A glutamine sat among the aromatic side chains of a pocket on the target, alpha-ribazole phosphatase from Bacteroidales, offering a hydrogen bond in largely oily surroundings. Variants of a 71-residue minibinder were ranked against this site. Nothing was measured in an assay: all structures and effects on binding were predicted by a model.

Target sequence: MDVFLIRHTRTAVVPGTCYGNSDVDVAGSFPEEAERVRVRLEGERFDAIYSSPLQRCRKLAVYCGYENPVLDDRLKELNFGSWEGQRWDEIQDPRLREWYDDWLSIPAGGAESFLEQYNRVSAFLDDLKDSGYRKVCVFTHGGTIRAALIYAGKYNFNQAFTDDVDYGTQIRITI

Starting binder sequence: GKEERVRRLYELVKDDLDLAVEYFEEYKRILRRLFALQADDPDDPEINRQIDITEGFIYMLGDLIAVKVWR

Here is the predicted structure of the unmutated complex.
Amino acid sequence: MDVFLIRHTRTAVVPGTCYGNSDVDVAGSFPEEAERVRVRLEGERFDAIYSSPLQRCRKLAVYCGYENPVLDDRLKELNFGSWEGQRWDEIQDPRLREWYDDWLSIPAGGAESFLEQYNRVSAFLDDLKDSGYRKVCVFTHGGTIRAALIYAGKYNFNQAFTDDVDYGTQIRITI
Amino acid sequence: GKEERVRRLYELVKDDLDLAVEYFEEYKRILRRLFALQADDPDDPEINRQIDITEGFIYMLGDLIAVKVWR
Repeated sequence: MDVFLIRHTRTAVVPGTCYGNSDVDVAGSFPEEAERVRVRLEGERFDAIYSSPLQRCRKLAVYCGYENPVLDDRLKELNFGSWEGQRWDEIQDPRLREWYDDWLSIPAGGAESFLEQYNRVSAFLDDLKDSGYRKVCVFTHGGTIRAALIYAGKYNFNQAFTDDVDYGTQIRITI
Repeated sequence: GKEERVRRLYELVKDDLDLAVEYFEEYKRILRRLFALQADDPDDPEINRQIDITEGFIYMLGDLIAVKVWR
């Protein structure tokens, strides 16, 4: 089965702001960015469309012509807990250093580790493999895409953070 | 100074996530060694200065990596 993973476009928050589970809006550049995503998807036919329930992903799916994507909470970005809404360079939590030492196991902001994100993304992809679909499109986030790349055997956990996955990027995996 | 050194490292790695990760892991190793040296000489101002600079690198690199991964 082919899975097209689409990262949402730029957001309205100040650059360097920590957000994942927070339902932030798209930036003013959304029409230009979303049009480029839409054009890249022209000519593709999908058996199903999935999206993170967060508005930055839903708005992109709708812009691309997919008015009713299947929403799945397992496709959300990492939950940064108490760090959400803070600038990364202003977080004073001593747990930030612990998280830098072990992003896989340490819950960000007391909430979610990357391993926990990987586990929920893996459960979604396991269910998707059982669907009988041949080609699907998934509108999601950077951390979720990296978890999916590990699931597909493209990277191990030590390699999860070495790819550039820019806003509006399309990644294809076979599962 | 610390700020200038951090800025130069940022300019080197800002467009190369693989390189940023390599420096991040290396400076974490360096910081562990500096803490061992500090334990033997806690009031050495040069050891303490090197710790401060190295922490500046680690927090800049961690921020840069986190922004690129989860932005």

The binder met the target mainly through its second and third helices, with its W70 reaching that glutamine, Q117. Each trial made one mutation in the parent, meaning the best design up to that point.

The first trial examined V69L, and the predicted result was a loss of binding relative to the parent. Near the end of the third helix, the valine had rested against target R146 and F161 while its backbone hydrogen-bonded to that of target G143. The variant could not be placed reliably, so its contacts were unknown. Leucine is also hydrophobic, but it is longer and branches farther from the backbone, which may have spoiled a close fit.

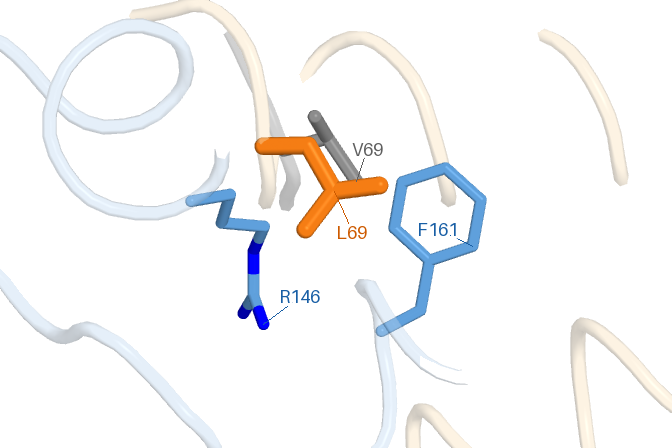
V69L is shown with the old side chain in gray, the new one in orange, and target R146 and F161 in blue. Each close-up shows one of several predicted models, with close polar atoms joined by dashes; the text counts only contacts that most of the models share.

For V69Q, the predicted effect on binding was strongly unfavorable. No dependable arrangement replaced the valine's contacts with target R146 and F161. Glutamine adds both length and polarity, probably a poor combination where the two backbones approached so closely.

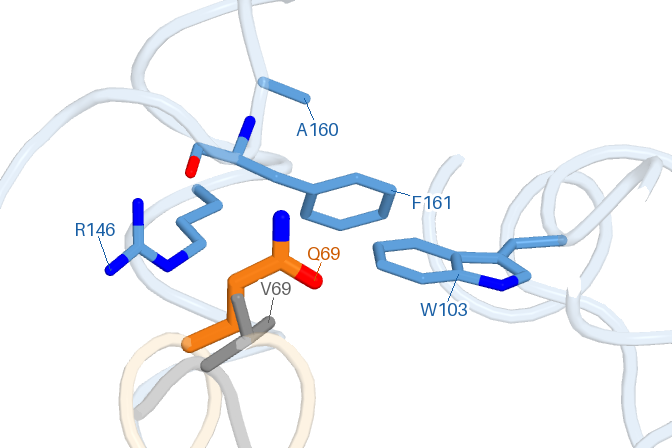
V69Q is overlaid on the parent's pose, beside target W103, R146, A160 and F161.

Carrying A66L, the binder was expected to hold the target more weakly than the parent did. This third-helix alanine had tucked its methyl group against target W88 and W99. The leucine's position was uncertain, but the tryptophans plausibly left too little room for it.

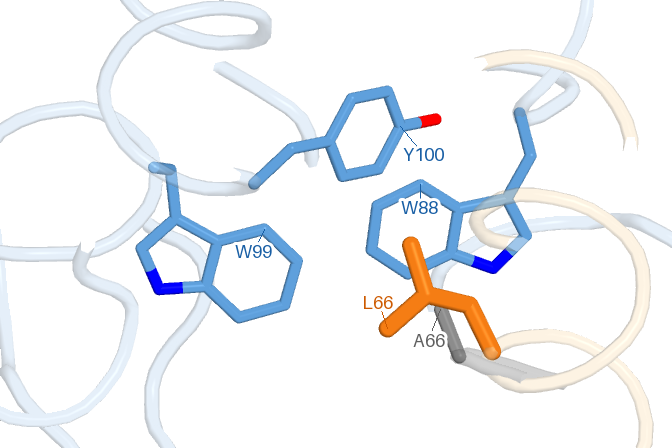
A66L is shown with target W88, W99 and Y100.

The I65V trial returned a loss in computed binding. In the parent, this third-helix isoleucine lay against target W103, whereas the variant gave no trustworthy geometry. Valine keeps the branching but is one carbon smaller, so it may have fallen short of the ring.

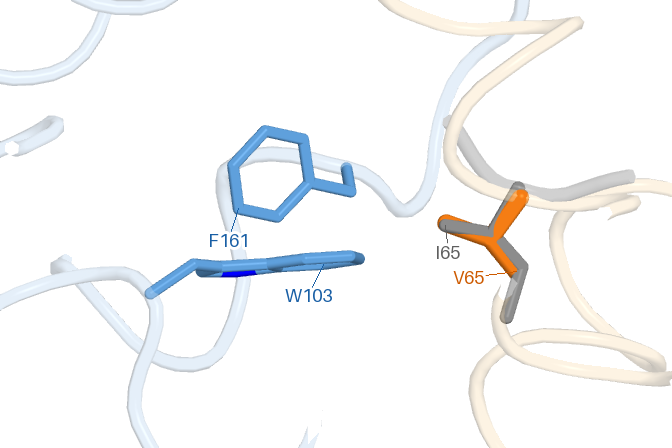
I65V appears beside target W103 and F161.

The modelled effect of V69N was unfavorable. Whether the contacts with target G143, R146 and F161 survived could not be established. Asparagine, like leucine and glutamine, extends farther than valine and lacks its branch next to the backbone, suggesting that a compact shape mattered here.

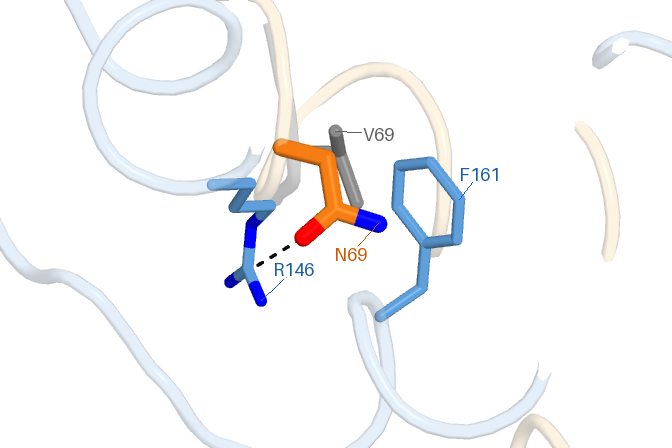
V69N is drawn with target R146 and F161.

With I65L, the predicted interaction was weaker than the parent's. The isoleucine's contact with target W103 had no reliable counterpart in the variant. Because leucine and isoleucine are isomers, the result pointed to shape more than to size.

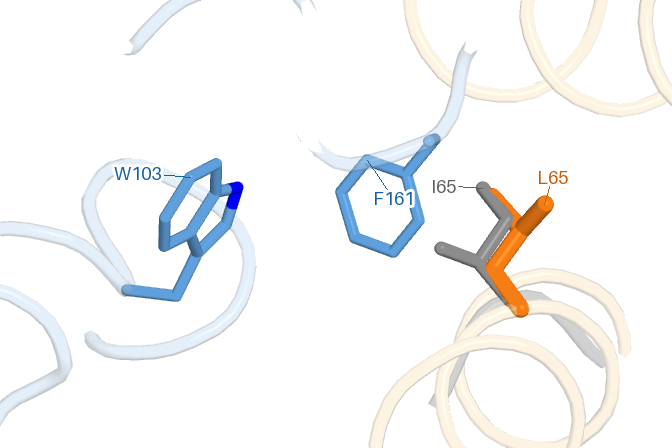
I65L is shown next to target W103 and F161.

When V67E was examined, the result was a predicted gain over the parent. The third-helix valine had leaned on target W88, while the glutamate formed a hydrogen bond to the backbone of target G16, in a loop. A carboxylate can accept such a bond from a backbone NH, which valine's side chain cannot do, and this probably explained the gain. The variant became the parent.

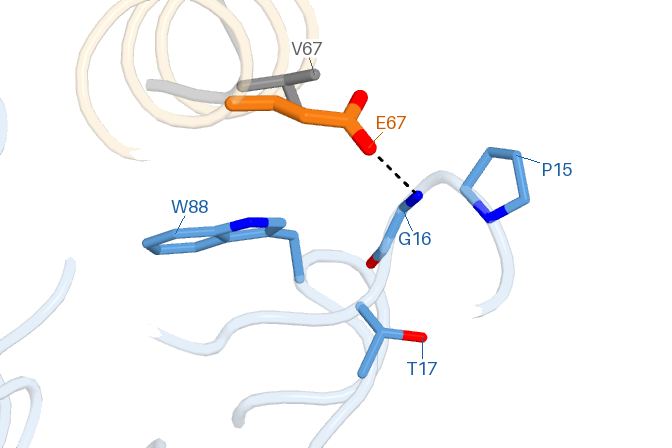
V67E is shown among target P15, G16, T17 and W88.

I65M had a strongly unfavorable effect on predicted binding. In the new parent, the isoleucine contacted both W103 and F161 of the target, but the methionine variant's placement was unresolved. A flexible, unbranched chain may fill that space poorly. Together with valine and leucine, it suggested a preference for isoleucine's particular outline.

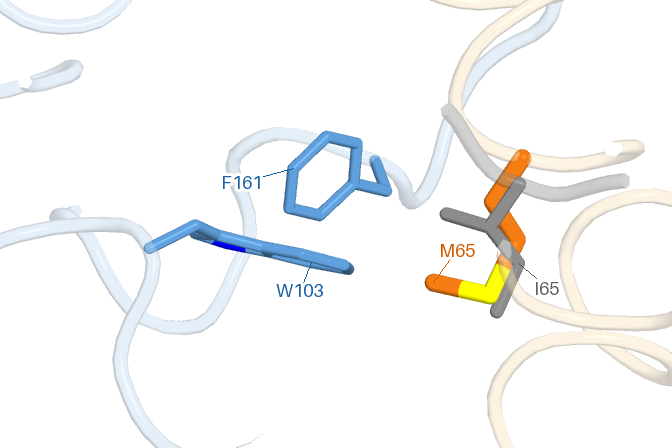
I65M appears with target W103 and F161.

Carrying W70H, the binder formed a far weaker modelled interaction than the parent. At the end of the third helix, the tryptophan had nestled among target E77, L78, F80, W99, W103, F114 and F161, hydrogen-bonding to Q117. No convincing fit emerged for histidine. It can also donate a hydrogen bond, but its smaller, more polar ring would presumably leave much of the pocket empty.

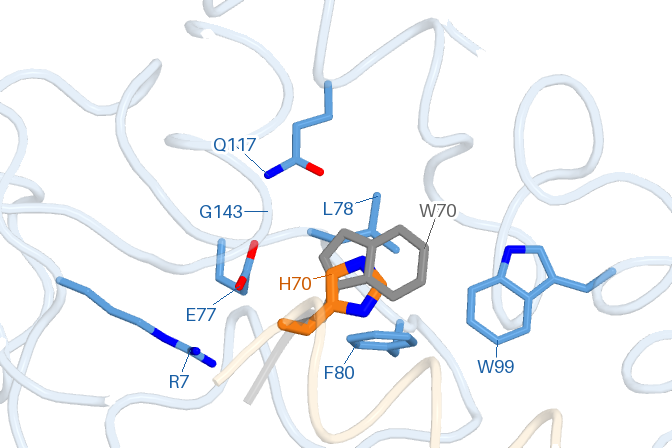
W70H is overlaid on the parent's pose, with target R7, E77, L78, F80, W99, Q117 and G143.

The G62E trial produced a large predicted loss. This third-helix glycine had only grazed target Y100 and W103, and the glutamate's contacts could not be determined. A residue with little contact can still matter: having no side chain may have let the helix lie close to those rings.

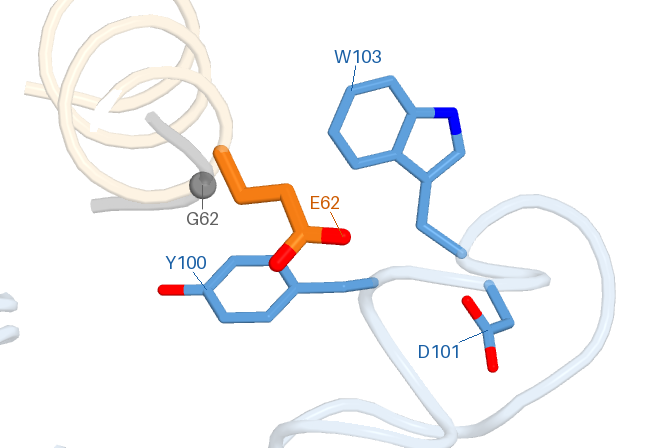
G62E is drawn near target Y100, D101 and W103.

For D63P, the computed effect on binding was strongly favorable. Proline kept the aspartate's contact with target W88 but lost its backbone hydrogen bond to target Y100. Elsewhere, binder E67 gained a hydrogen bond to target W88, while binder R71 lost its hydrogen bond and packing with target Y167. These exchanges did not clearly explain so large a gain. Proline often disrupts helices, but here its nonpolar ring may have suited the aromatic neighbors better than a charge, or usefully adjusted the third helix. D63P joined V67E in the parent.

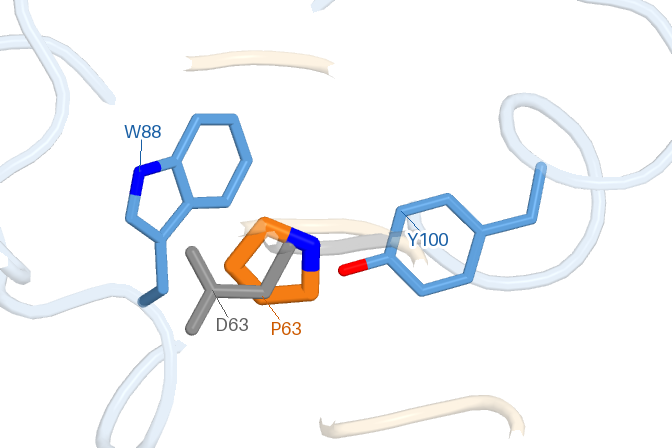
D63P is shown with target W88 and Y100.

With W70R, the interaction was predicted to be much weaker than the parent's. The tryptophan's aromatic contacts and bond to target Q117 gave way to an uncertain placement. Arginine offers hydrogen-bond donors and a flat tip, but burying its charge was probably costly, even with target E77 nearby.

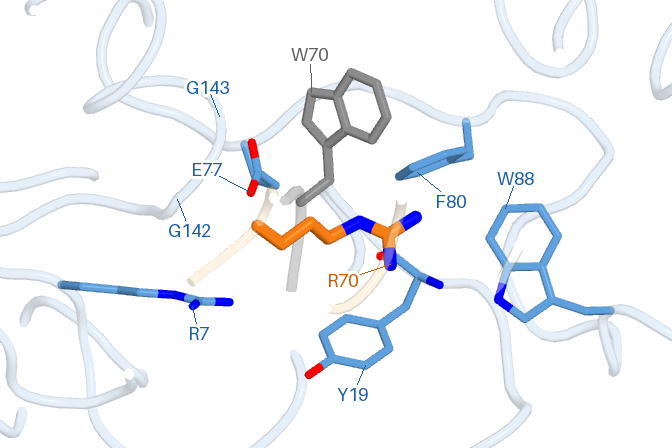
W70R is overlaid on the parent's pose, with target R7, Y19, E77, F80, W88, G142 and G143.

Examining L31A gave a gain in predicted binding over the parent. At this second-helix position, leucine and alanine alike only brushed target R97. The changes lay on the binder's third helix, where E55 gained a salt bridge to that arginine and I58 regained a contact with it seen in the starting design. Trimming the leucine may have let these side chains settle together. L31A was carried forward.

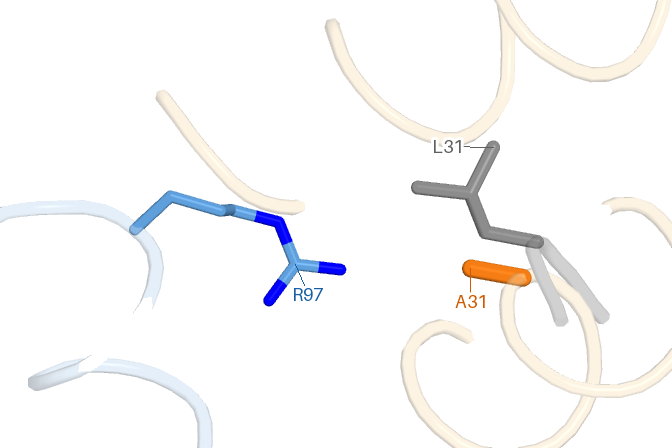
L31A appears beside target R97.

The predicted effect of W70K was strongly unfavorable. The variant could not be positioned with any certainty in the pocket the tryptophan had occupied. Lysine, like histidine and arginine, can donate hydrogen bonds but lacks the broad indole surface that target F80, W99 and their neighbors seemed to require.

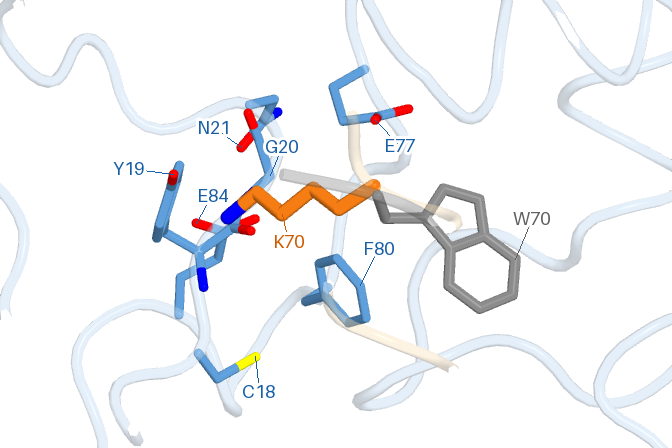
W70K is overlaid on the parent's pose, with target C18, Y19, G20, N21, E77, F80 and E84.

Carrying K28L, the binder roughly matched the parent in predicted binding. The second-helix lysine had hydrogen-bonded to the backbone of target Y100, whereas leucine merely skimmed target R97, Y100 and D101. That bond apparently contributed little, perhaps because water could replace it. The parent kept its lysine.

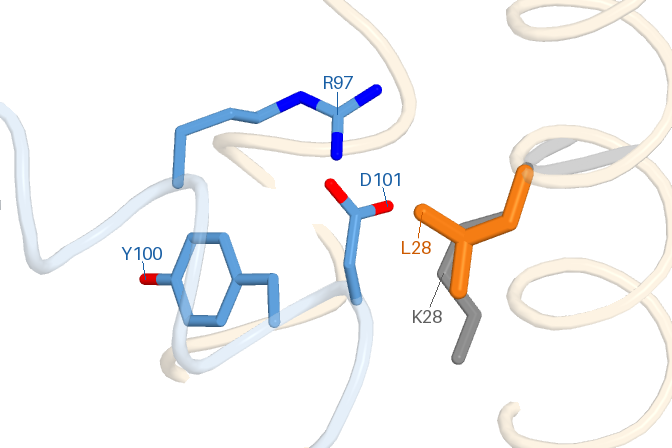
K28L is shown with target R97, Y100 and D101.

The best design overall was L31A+D63P+V67E, which was predicted to bind far better than the start and had a confidently modelled interface.

Final binder sequence: GKEERVRRLYELVKDDLDLAVEYFEEYKRIARRLFALQADDPDDPEINRQIDITEGFIYMLGPLIAEKVWR

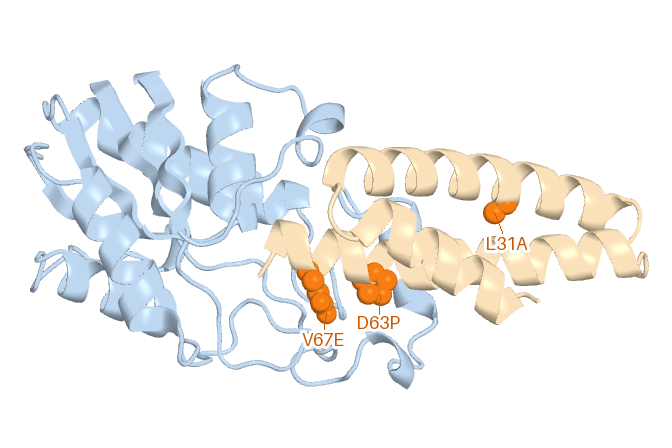
The whole final complex is shown with the target in pale blue, the binder in pale orange, and the side chains of L31A+D63P+V67E as orange spheres.

The predictions favored a binder whose third helix closely fitted the target's aromatic surface. That meant tryptophan at binder position 70 to fill the pocket and reach target Q117, valine at 69 against target R146 and F161, and isoleucine at 65 against target W103. Small residues suited positions 62 and 66. Around this core, the preferred choices were proline at 63 against target W88 and Y100, glutamate at 67 to hydrogen-bond with target G16 and W88, and alanine at 31, which accompanied the pairing of binder E55 with target R97. Position 28 accepted either lysine or leucine. The changes to avoid, by these predictions, were smaller or charged replacements at 70, longer side chains at 69, altered shapes at 65, and added bulk at 62 or 66.